# Shaping a minibinder against a GIY-YIG domain protein

The target is a GIY-YIG domain-containing protein from unclassified Candidatus Aminicenantes, and the sequence used here may be one domain of it. The binding site consists of loops and a short stretch of helix.

Target sequence: MMGFTRWGYYFYGPFSDLDELSDTPGVYVLLCEIGKNILDVGESENVRARVKNHERSDCWRENCFGAIIYSVTYILDEEERRELEKRIRESERVACGER

Starting minibinder, 79 residues: NSSKMAEAKRIMRSYIEGGHEILEAFVELAREAGDDEKAKEKLEKRLRRILRNFLRSNGAGAEEADELIEILVEAAKSA

Predicted structure:
Amino acid sequence: MMGFTRWGYYFYGPFSDLDELSDTPGVYVLLCEIGKNILDVGESENVRARVKNHERSDCWRENCFGAIIYSVTYILDEEERRELEKRIRESERVACGER
Amino acid sequence: NSSKMAEAKRIMRSYIEGGHEILEAFVELAREAGDDEKAKEKLEKRLRRILRNFLRSNGAGAEEADELIEILVEAAKSA
Repeated sequence: MMGFTRWGYYFYGPFSDLDELSDTPGVYVLLCEIGKNILDVGESENVRARVKNHERSDCWRENCFGAIIYSVTYILDEEERRELEKRIRESERVACGER
Repeated sequence: NSSKMAEAKRIMRSYIEGGHEILEAFVELAREAGDDEKAKEKLEKRLRRILRNFLRSNGAGAEEADELIEILVEAAKSA
């Protein structure tokens, strides 16, 4: 499985196909393929469903020319997911969402 | 013109390898928009937002980024 280690976790991806994400709890990080900037980060009980119907998808398009690519680490514990999301937002410039 | 665009690409590459692709993508999208002035205004707003995030993420200060954005956008629109 292709992936990377960052922020203390192993992430699967990045993928260009949304269907590579699973209907499981996790933390997702979206990047723009061109320029590699981080578009968004979040946690969910169901990462695929969350990313597919995300209210910030217009923001992603406003901040990316070209393909959006998806990465994910799957984490069952909600508190752990929220802490990782916070860690990423505090340590990175994330184009979309609250800091 | 082509010399301004070449310099703009060099500036983008100085921050990260492949950074110039942002400008190339804009030029292609603007060409595809043709005479649709509303679409081109929307594309320019997107370019400014993308460039600011790119520059600030790669070490440019706020004032430096704002100054560079004007140079980069002018070059890309003129290409």

On the target, R61, E62 and N63 are helical, while C64, F65, the stretch from I34 to I38, R93 and A95 lie in loops. The binder faces them with its second and third helices. All structures and outcomes here are computed rather than measured, with binding judged from the modelled interface. Each trial mutates the best design so far, and the mutated residue always belongs to the binder.

## The binder's helices and the target's loops

Trial 1 is L29→I/F54→L. L29, on helix 2, rests against target F65, and F54, on helix 3, grazes target G35. Incorporating the pair is predicted to reduce affinity sharply, so it is dropped. The binder can no longer be placed reliably on the target. Both swaps stay hydrophobic, which suggests that shape matters, but neither can be blamed alone.

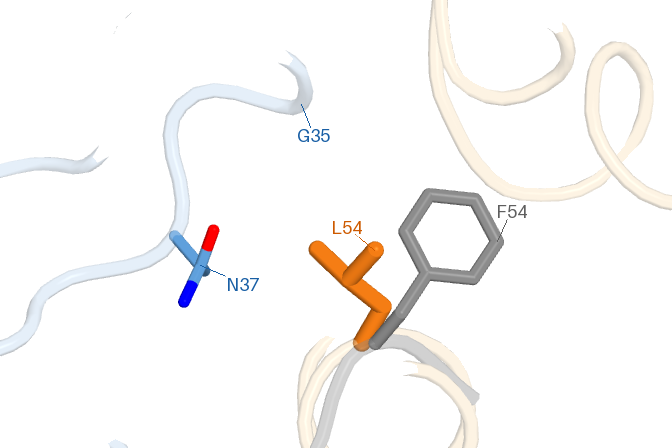
F54→L beside target G35 and N37, with the old side chain in gray, the new one in orange and the target's residues in blue. Throughout, dashed lines are the polar contacts of just the one model drawn; the text counts only contacts that most of the models share.

Trial 2, L29→F/N53→D, changes the same neighbour of target F65 along with N53 on helix 3, which brushes target N37, I38, R93 and A95. Computed against the starting design, the outcome is strongly negative for binding. No dependable complex emerges. Crowding by the ring or the cost of burying a new charge could be responsible.

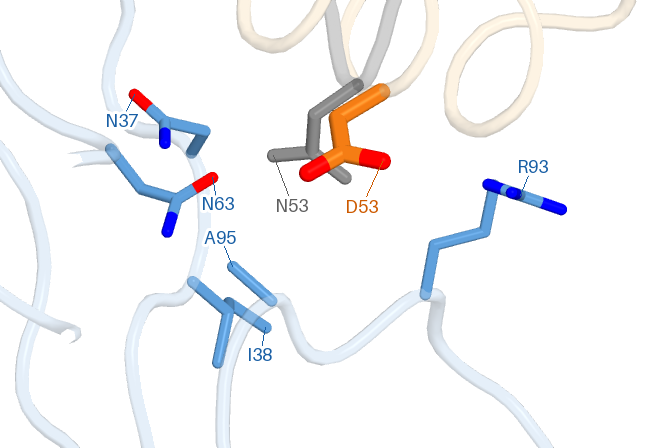
N53→D among target N37, I38, N63, R93 and A95.

## The target backbone at R61 and C64

Trial 3 is R46→Y. From helix 3, R46 hydrogen-bonds to the backbone of target R61 and C64 and lies against E62 and F65. The mutation renders the binder far less potent in the prediction, with no trustworthy placement. A rigid, neutral ring probably cannot reach the backbone as a flexible, positive side chain does.

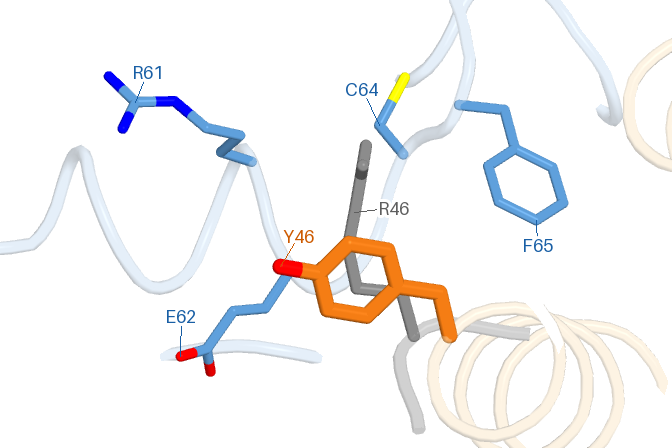
R46→Y with target R61, E62, C64 and F65.

Trial 4, R46→K, replaces the same backbone-bonding arginine. Against the target, it makes for a better predicted binder, and K46 is carried forward. Lysine keeps the hydrogen bonds to target R61 and C64 and the packing with E62 and F65, so the contacts do not explain the gain. Its compact charged tip may fit among the backbone carbonyls more easily.

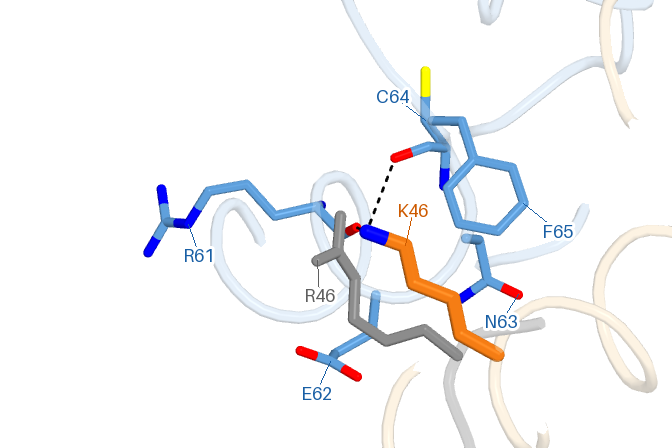
R46→K with the target stretch from R61 to F65.

## The edge near target R93

Trial 5 is N53→T, where the asparagine lightly touches target N37, R93 and A95. The variant is expected to leave the binder less able to bind, so N53 stays. Threonine still skims N37 and R93 but no longer reaches A95. It branches close to the backbone, which may shorten its reach and suit the helix poorly.

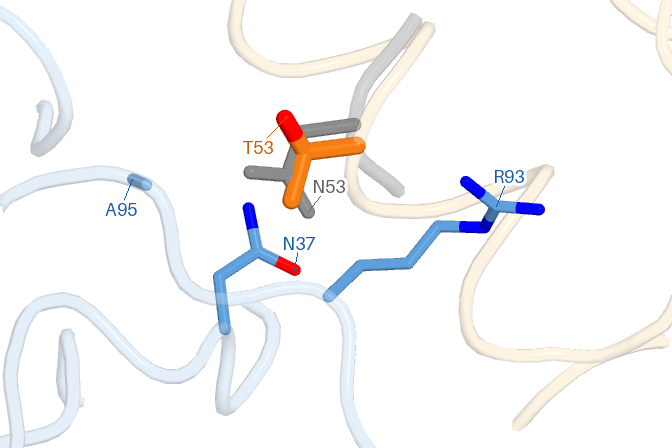
N53→T near target N37, R93 and A95.

Trial 6 is R56→W. This helix 3 arginine lies against target R93, bringing like charges close together. Incorporating tryptophan is predicted to reduce affinity greatly. The ring still contacts R93 and the repulsion is gone, so the contacts leave the loss unexplained. Removing an awkward-looking charge pair does not guarantee an improvement.

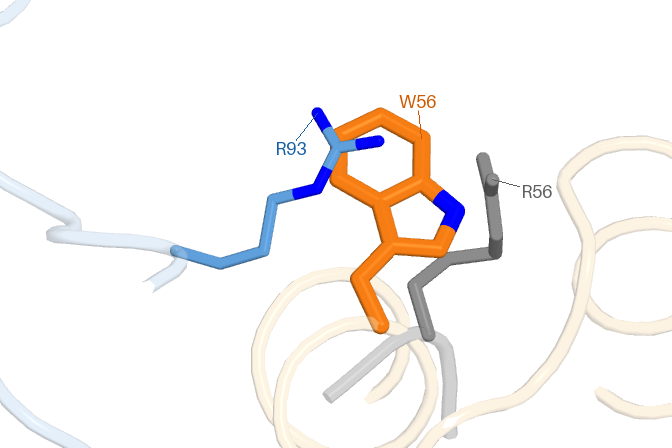
R56→W beside target R93.

Trial 7, A25→L/R56→Y, changes that neighbour of target R93 together with A25, which meets target F65 from helix 2. Computed against the best design so far, the outcome is strongly negative, and the binder's position becomes uncertain. Leucine may crowd F65, or position 56 may tolerate rings poorly, as trial 6 suggests.

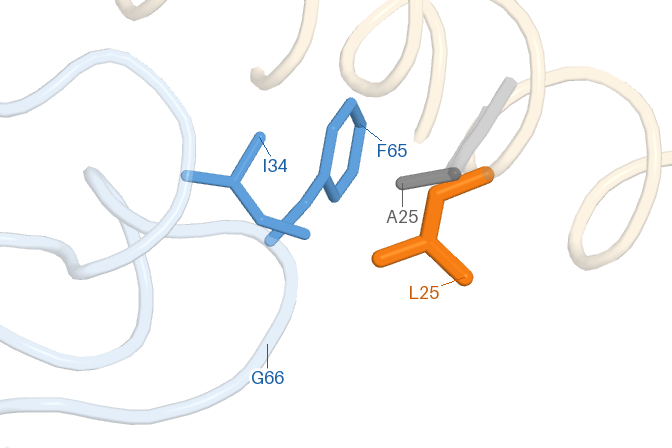
A25→L with target I34, F65 and G66.

## Around target F65 and G35

Trial 8 is K45→E/L47→H, both on helix 3. K45 has no consistent contact with the target, while L47 sits against target F65. The pair renders the binder more potent in the prediction, and both mutations join K46 in the best design so far. E45 still has no steady partner, H47 keeps the contact with F65, and binder L43 now meets that ring too. The helix may settle differently around F65, or the charge reversal may help within this strongly basic helix, but the two effects cannot be separated.

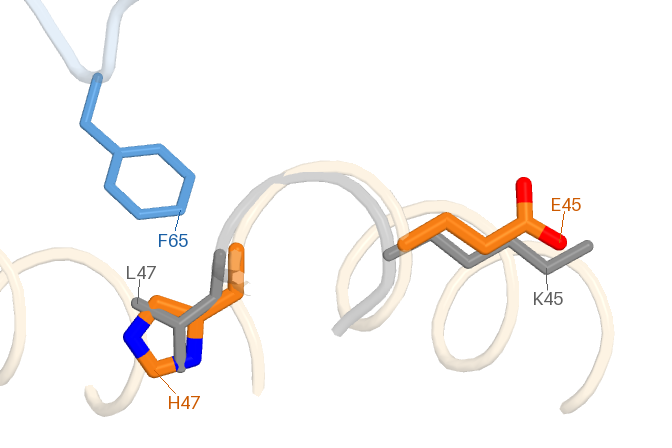
K45→E/L47→H with target F65.

Trial 9 is L29→A/F54→L. L29 contacts target F65, and F54 now rests on target G35. Against the target, the pair makes for a far worse predicted binder and is discarded. A29 hardly reaches F65, although L54 contacts both G35 and N37. Elsewhere, binder I22 loses target F65, binder R49 loses its packing with target N63, and binder N53 loses a hydrogen bond to N63. Shrinking these side chains seems to loosen the interface well beyond the mutated positions.

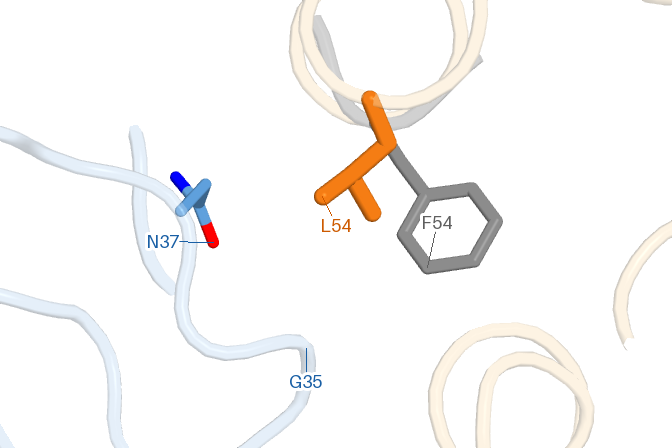
F54→L next to target G35 and N37.

Trial 10 is F26→W/K46→H. F26, on helix 2, presses against target F65, and K46 bonds to the backbone of target R61 and C64. The variant is expected to leave the binder much less able to bind, and it gives no reliable complex. Tryptophan may be too large, while histidine, shorter than lysine and mostly neutral, may share tyrosine's shortcomings at position 46.

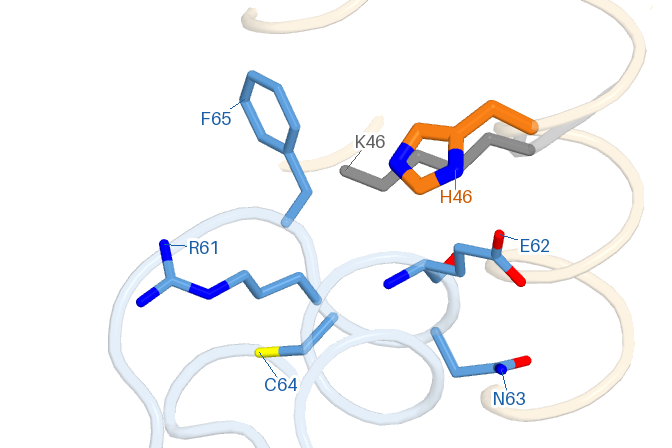
K46→H with the target stretch from R61 to F65.

Trial 11 is E21→A/F54→G. E21, on helix 2, grazes target I34, and F54 covers target G35. Incorporating both is predicted to reduce affinity severely, with no well-defined binding arrangement. Glycine removes the ring and tends to destabilize helices, a plausible cause, though E21→A may contribute.

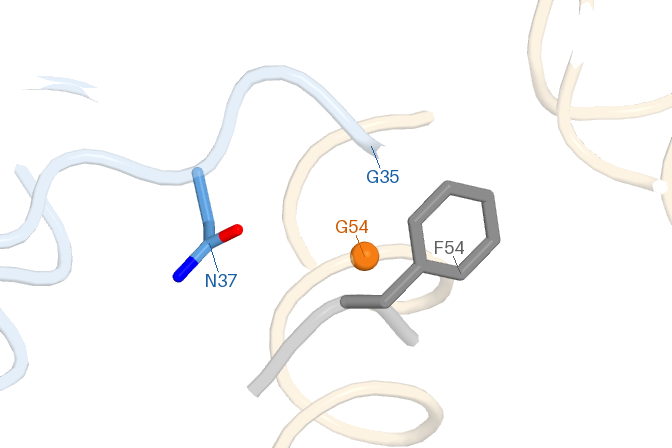
F54→G beside target G35 and N37.

## The rim along target I34, N37 and R93

Trial 12 is S57→A, at a helix 3 serine that just reaches target R93. Computed against the best design so far, the outcome is negative for binding, and S57 stays. Alanine makes the same faint contact, so the interface offers no clear explanation.

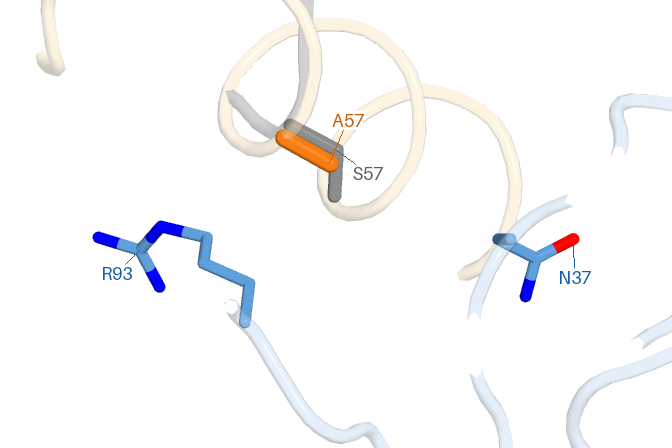
S57→A near target N37 and R93.

Trial 13, E28→R, reverses the charge of a helix 2 residue with no lasting target contact. It renders the binder less potent in the prediction and is not kept. R28 brushes target I34, while binder F54 loses its packing against target G35. A small shift along this loop may trade a useful contact for a marginal one.

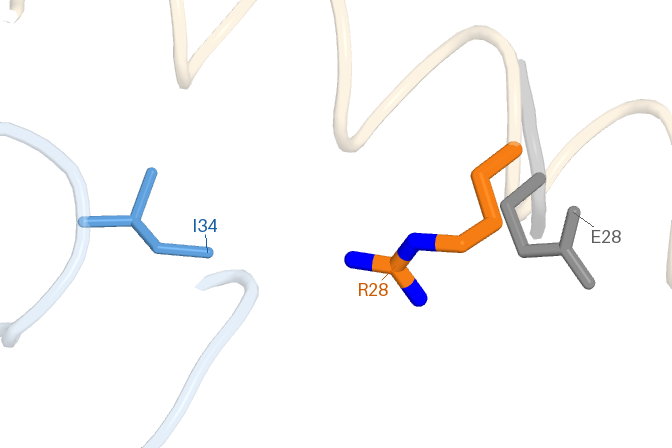
E28→R beside target I34.

Trial 14 is E28→R/N53→L. E28 again starts without a steady target partner, and N53 at this stage hydrogen-bonds to target N63. Against the target, the pair makes for a better predicted binder, and both mutations are carried forward. L53 nestles against target N37, R93 and A95, while R28 only skims I34. Binder I16 gains a contact with target K36, and the backbone of binder I50 hydrogen-bonds to target N37, although binder R49 stops packing against N63.

Because E28→R alone is unfavourable, the improvement points to N53→L, at least in the presence of R28. Leucine probably fits against A95 and the carbon-rich parts of N37 and R93. Even a patch of polar residues can offer useful nonpolar surface.

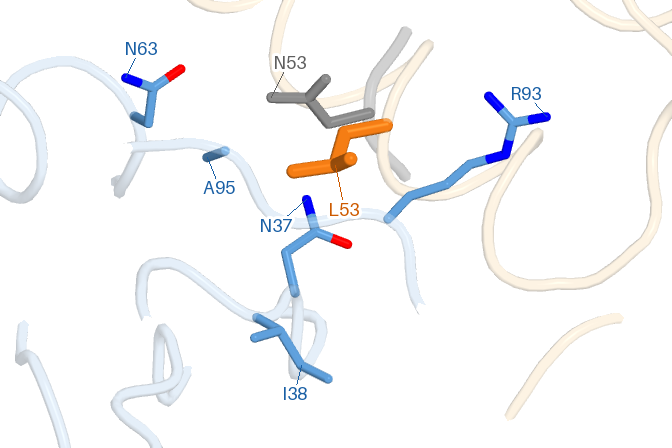
N53→L among target N37, I38, N63, R93 and A95.

## The face spanning target G35 and F65

Trial 15, F54→Q, replaces the ring lying over target G35. The variant is expected to leave the binder far less able to bind, so F54 stays. Q54 hydrogen-bonds to the G35 backbone and contacts target N37. However, binder I16 loses target K36, binder I22 loses target I34, and the bond from the binder's I50 backbone to N37 disappears. This single mutation isolates position 54: a broad ring probably suits the exposed backbone of a glycine, and a new hydrogen bond does not appear to compensate for losing it.

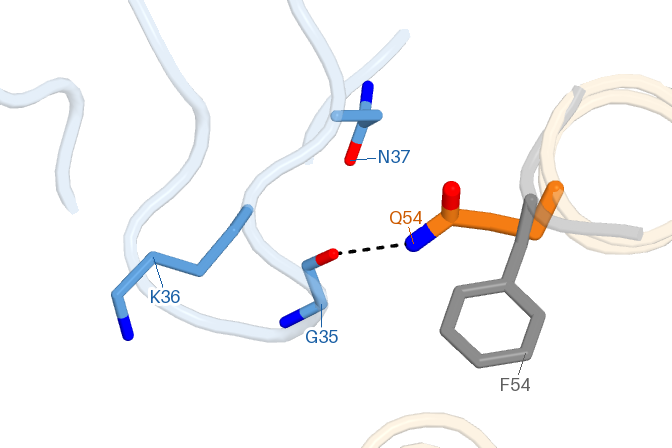
F54→Q with target G35, K36 and N37.

Trial 16 is I50→V/F54→K. I50, on helix 3, lies against target N63, C64 and F65 and bonds to N37 through its backbone, while F54 covers G35. Incorporating the pair is predicted to reduce affinity drastically, and the modelled complex is too uncertain to read. Valine may leave a gap, and lysine puts a charge where a flat nonpolar surface seems preferred.

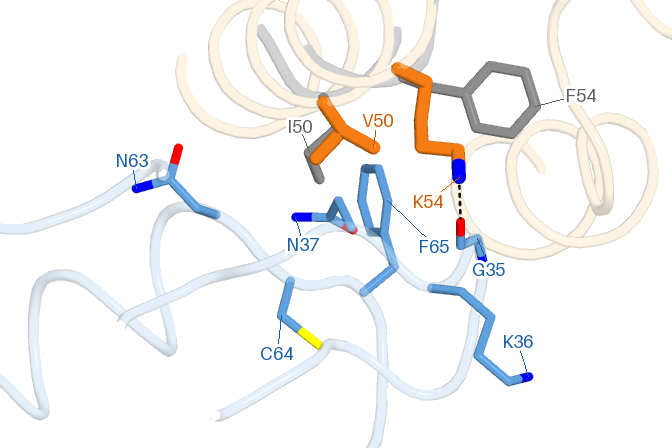
I50→V/F54→K with target G35 to N37 and N63 to F65.

Trial 17 is H47→L/L53→A. H47 touches target F65, and L53 sits against target N37, R93 and A95. Computed against the best design so far, the outcome is strongly negative, with no convincing placement of the binder. Alanine is probably too short to fill leucine's space, and restoring L47 may undo part of the gain from trial 8. The share of each is unknown.

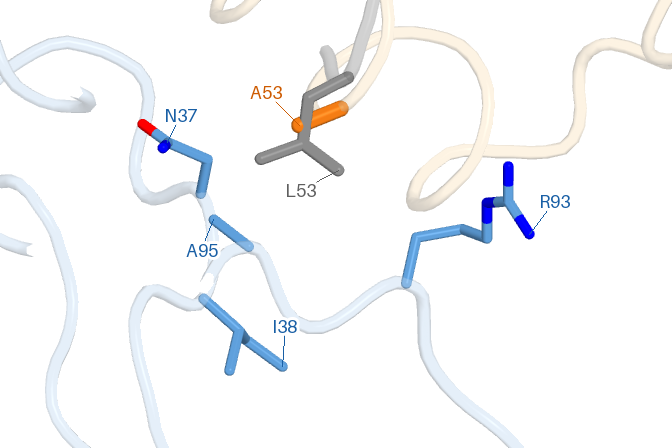
L53→A among target N37, I38, R93 and A95.

Trial 18 is I22→V/F26→V, both on helix 2. I22 contacts target I34, G35 and F65, and F26 also meets F65. The pair renders the binder far less potent in the prediction and is rejected. No reliable complex forms in the model. The smaller side chains probably leave F65 poorly enclosed, and valine may also weaken the helix.

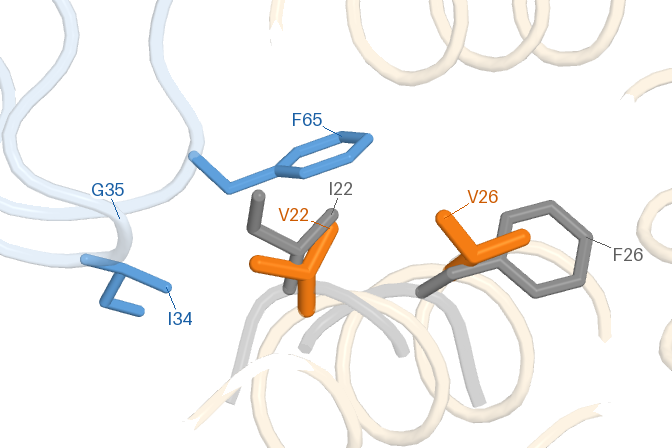
I22→V/F26→V with target I34, G35 and F65.

## The whole interface

The best design overall comes from trial 14 and carries E28→R/K45→E/R46→K/L47→H/N53→L. It is predicted to bind far better than the starting design, and its interface is modelled with confidence.

Final sequence: NSSKMAEAKRIMRSYIEGGHEILEAFVRLAREAGDDEKAKEKLEEKHRRILRLFLRSNGAGAEEADELIEILVEAAKSA

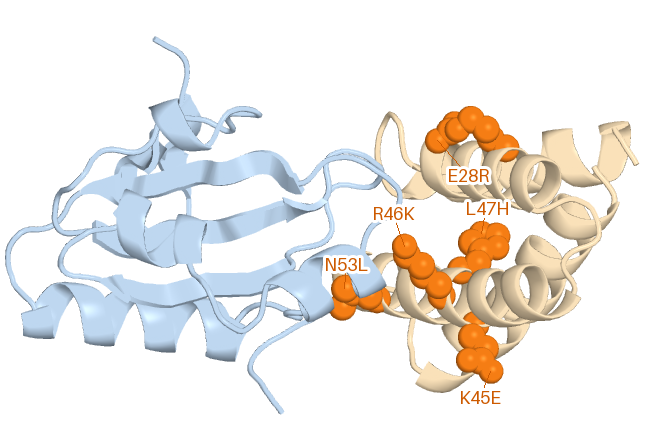
The whole final complex, with the target in pale blue, the binder in pale orange and the side chains that differ from the start as orange spheres.

The predictions favor a close-fitting, mostly hydrophobic cradle for target F65, built from binder I22, A25, F26, L29, L43, H47 and I50. Beside it, they favor a flexible positive side chain at position 46, lysine over arginine, to bond with the backbone of target R61 and C64. Binder R49, never mutated here, adds a salt bridge to target E62 and hydrogen bonds to the E62 backbone and to N63. Along the neighbouring loops, the preferred binder residues are phenylalanine at 54 over target G35, leucine at 53 against target N37, R93 and A95, and the original R56 and S57 beside R93.

The predictions disfavor rings at binder positions 46 and 56, threonine at 53, and every tested replacement of F54. They also argue against resizing the side chains around target F65, though that evidence comes from paired mutations. E45 and R28 are kept only as members of favourable pairs, so neither should be read as a requirement of this target.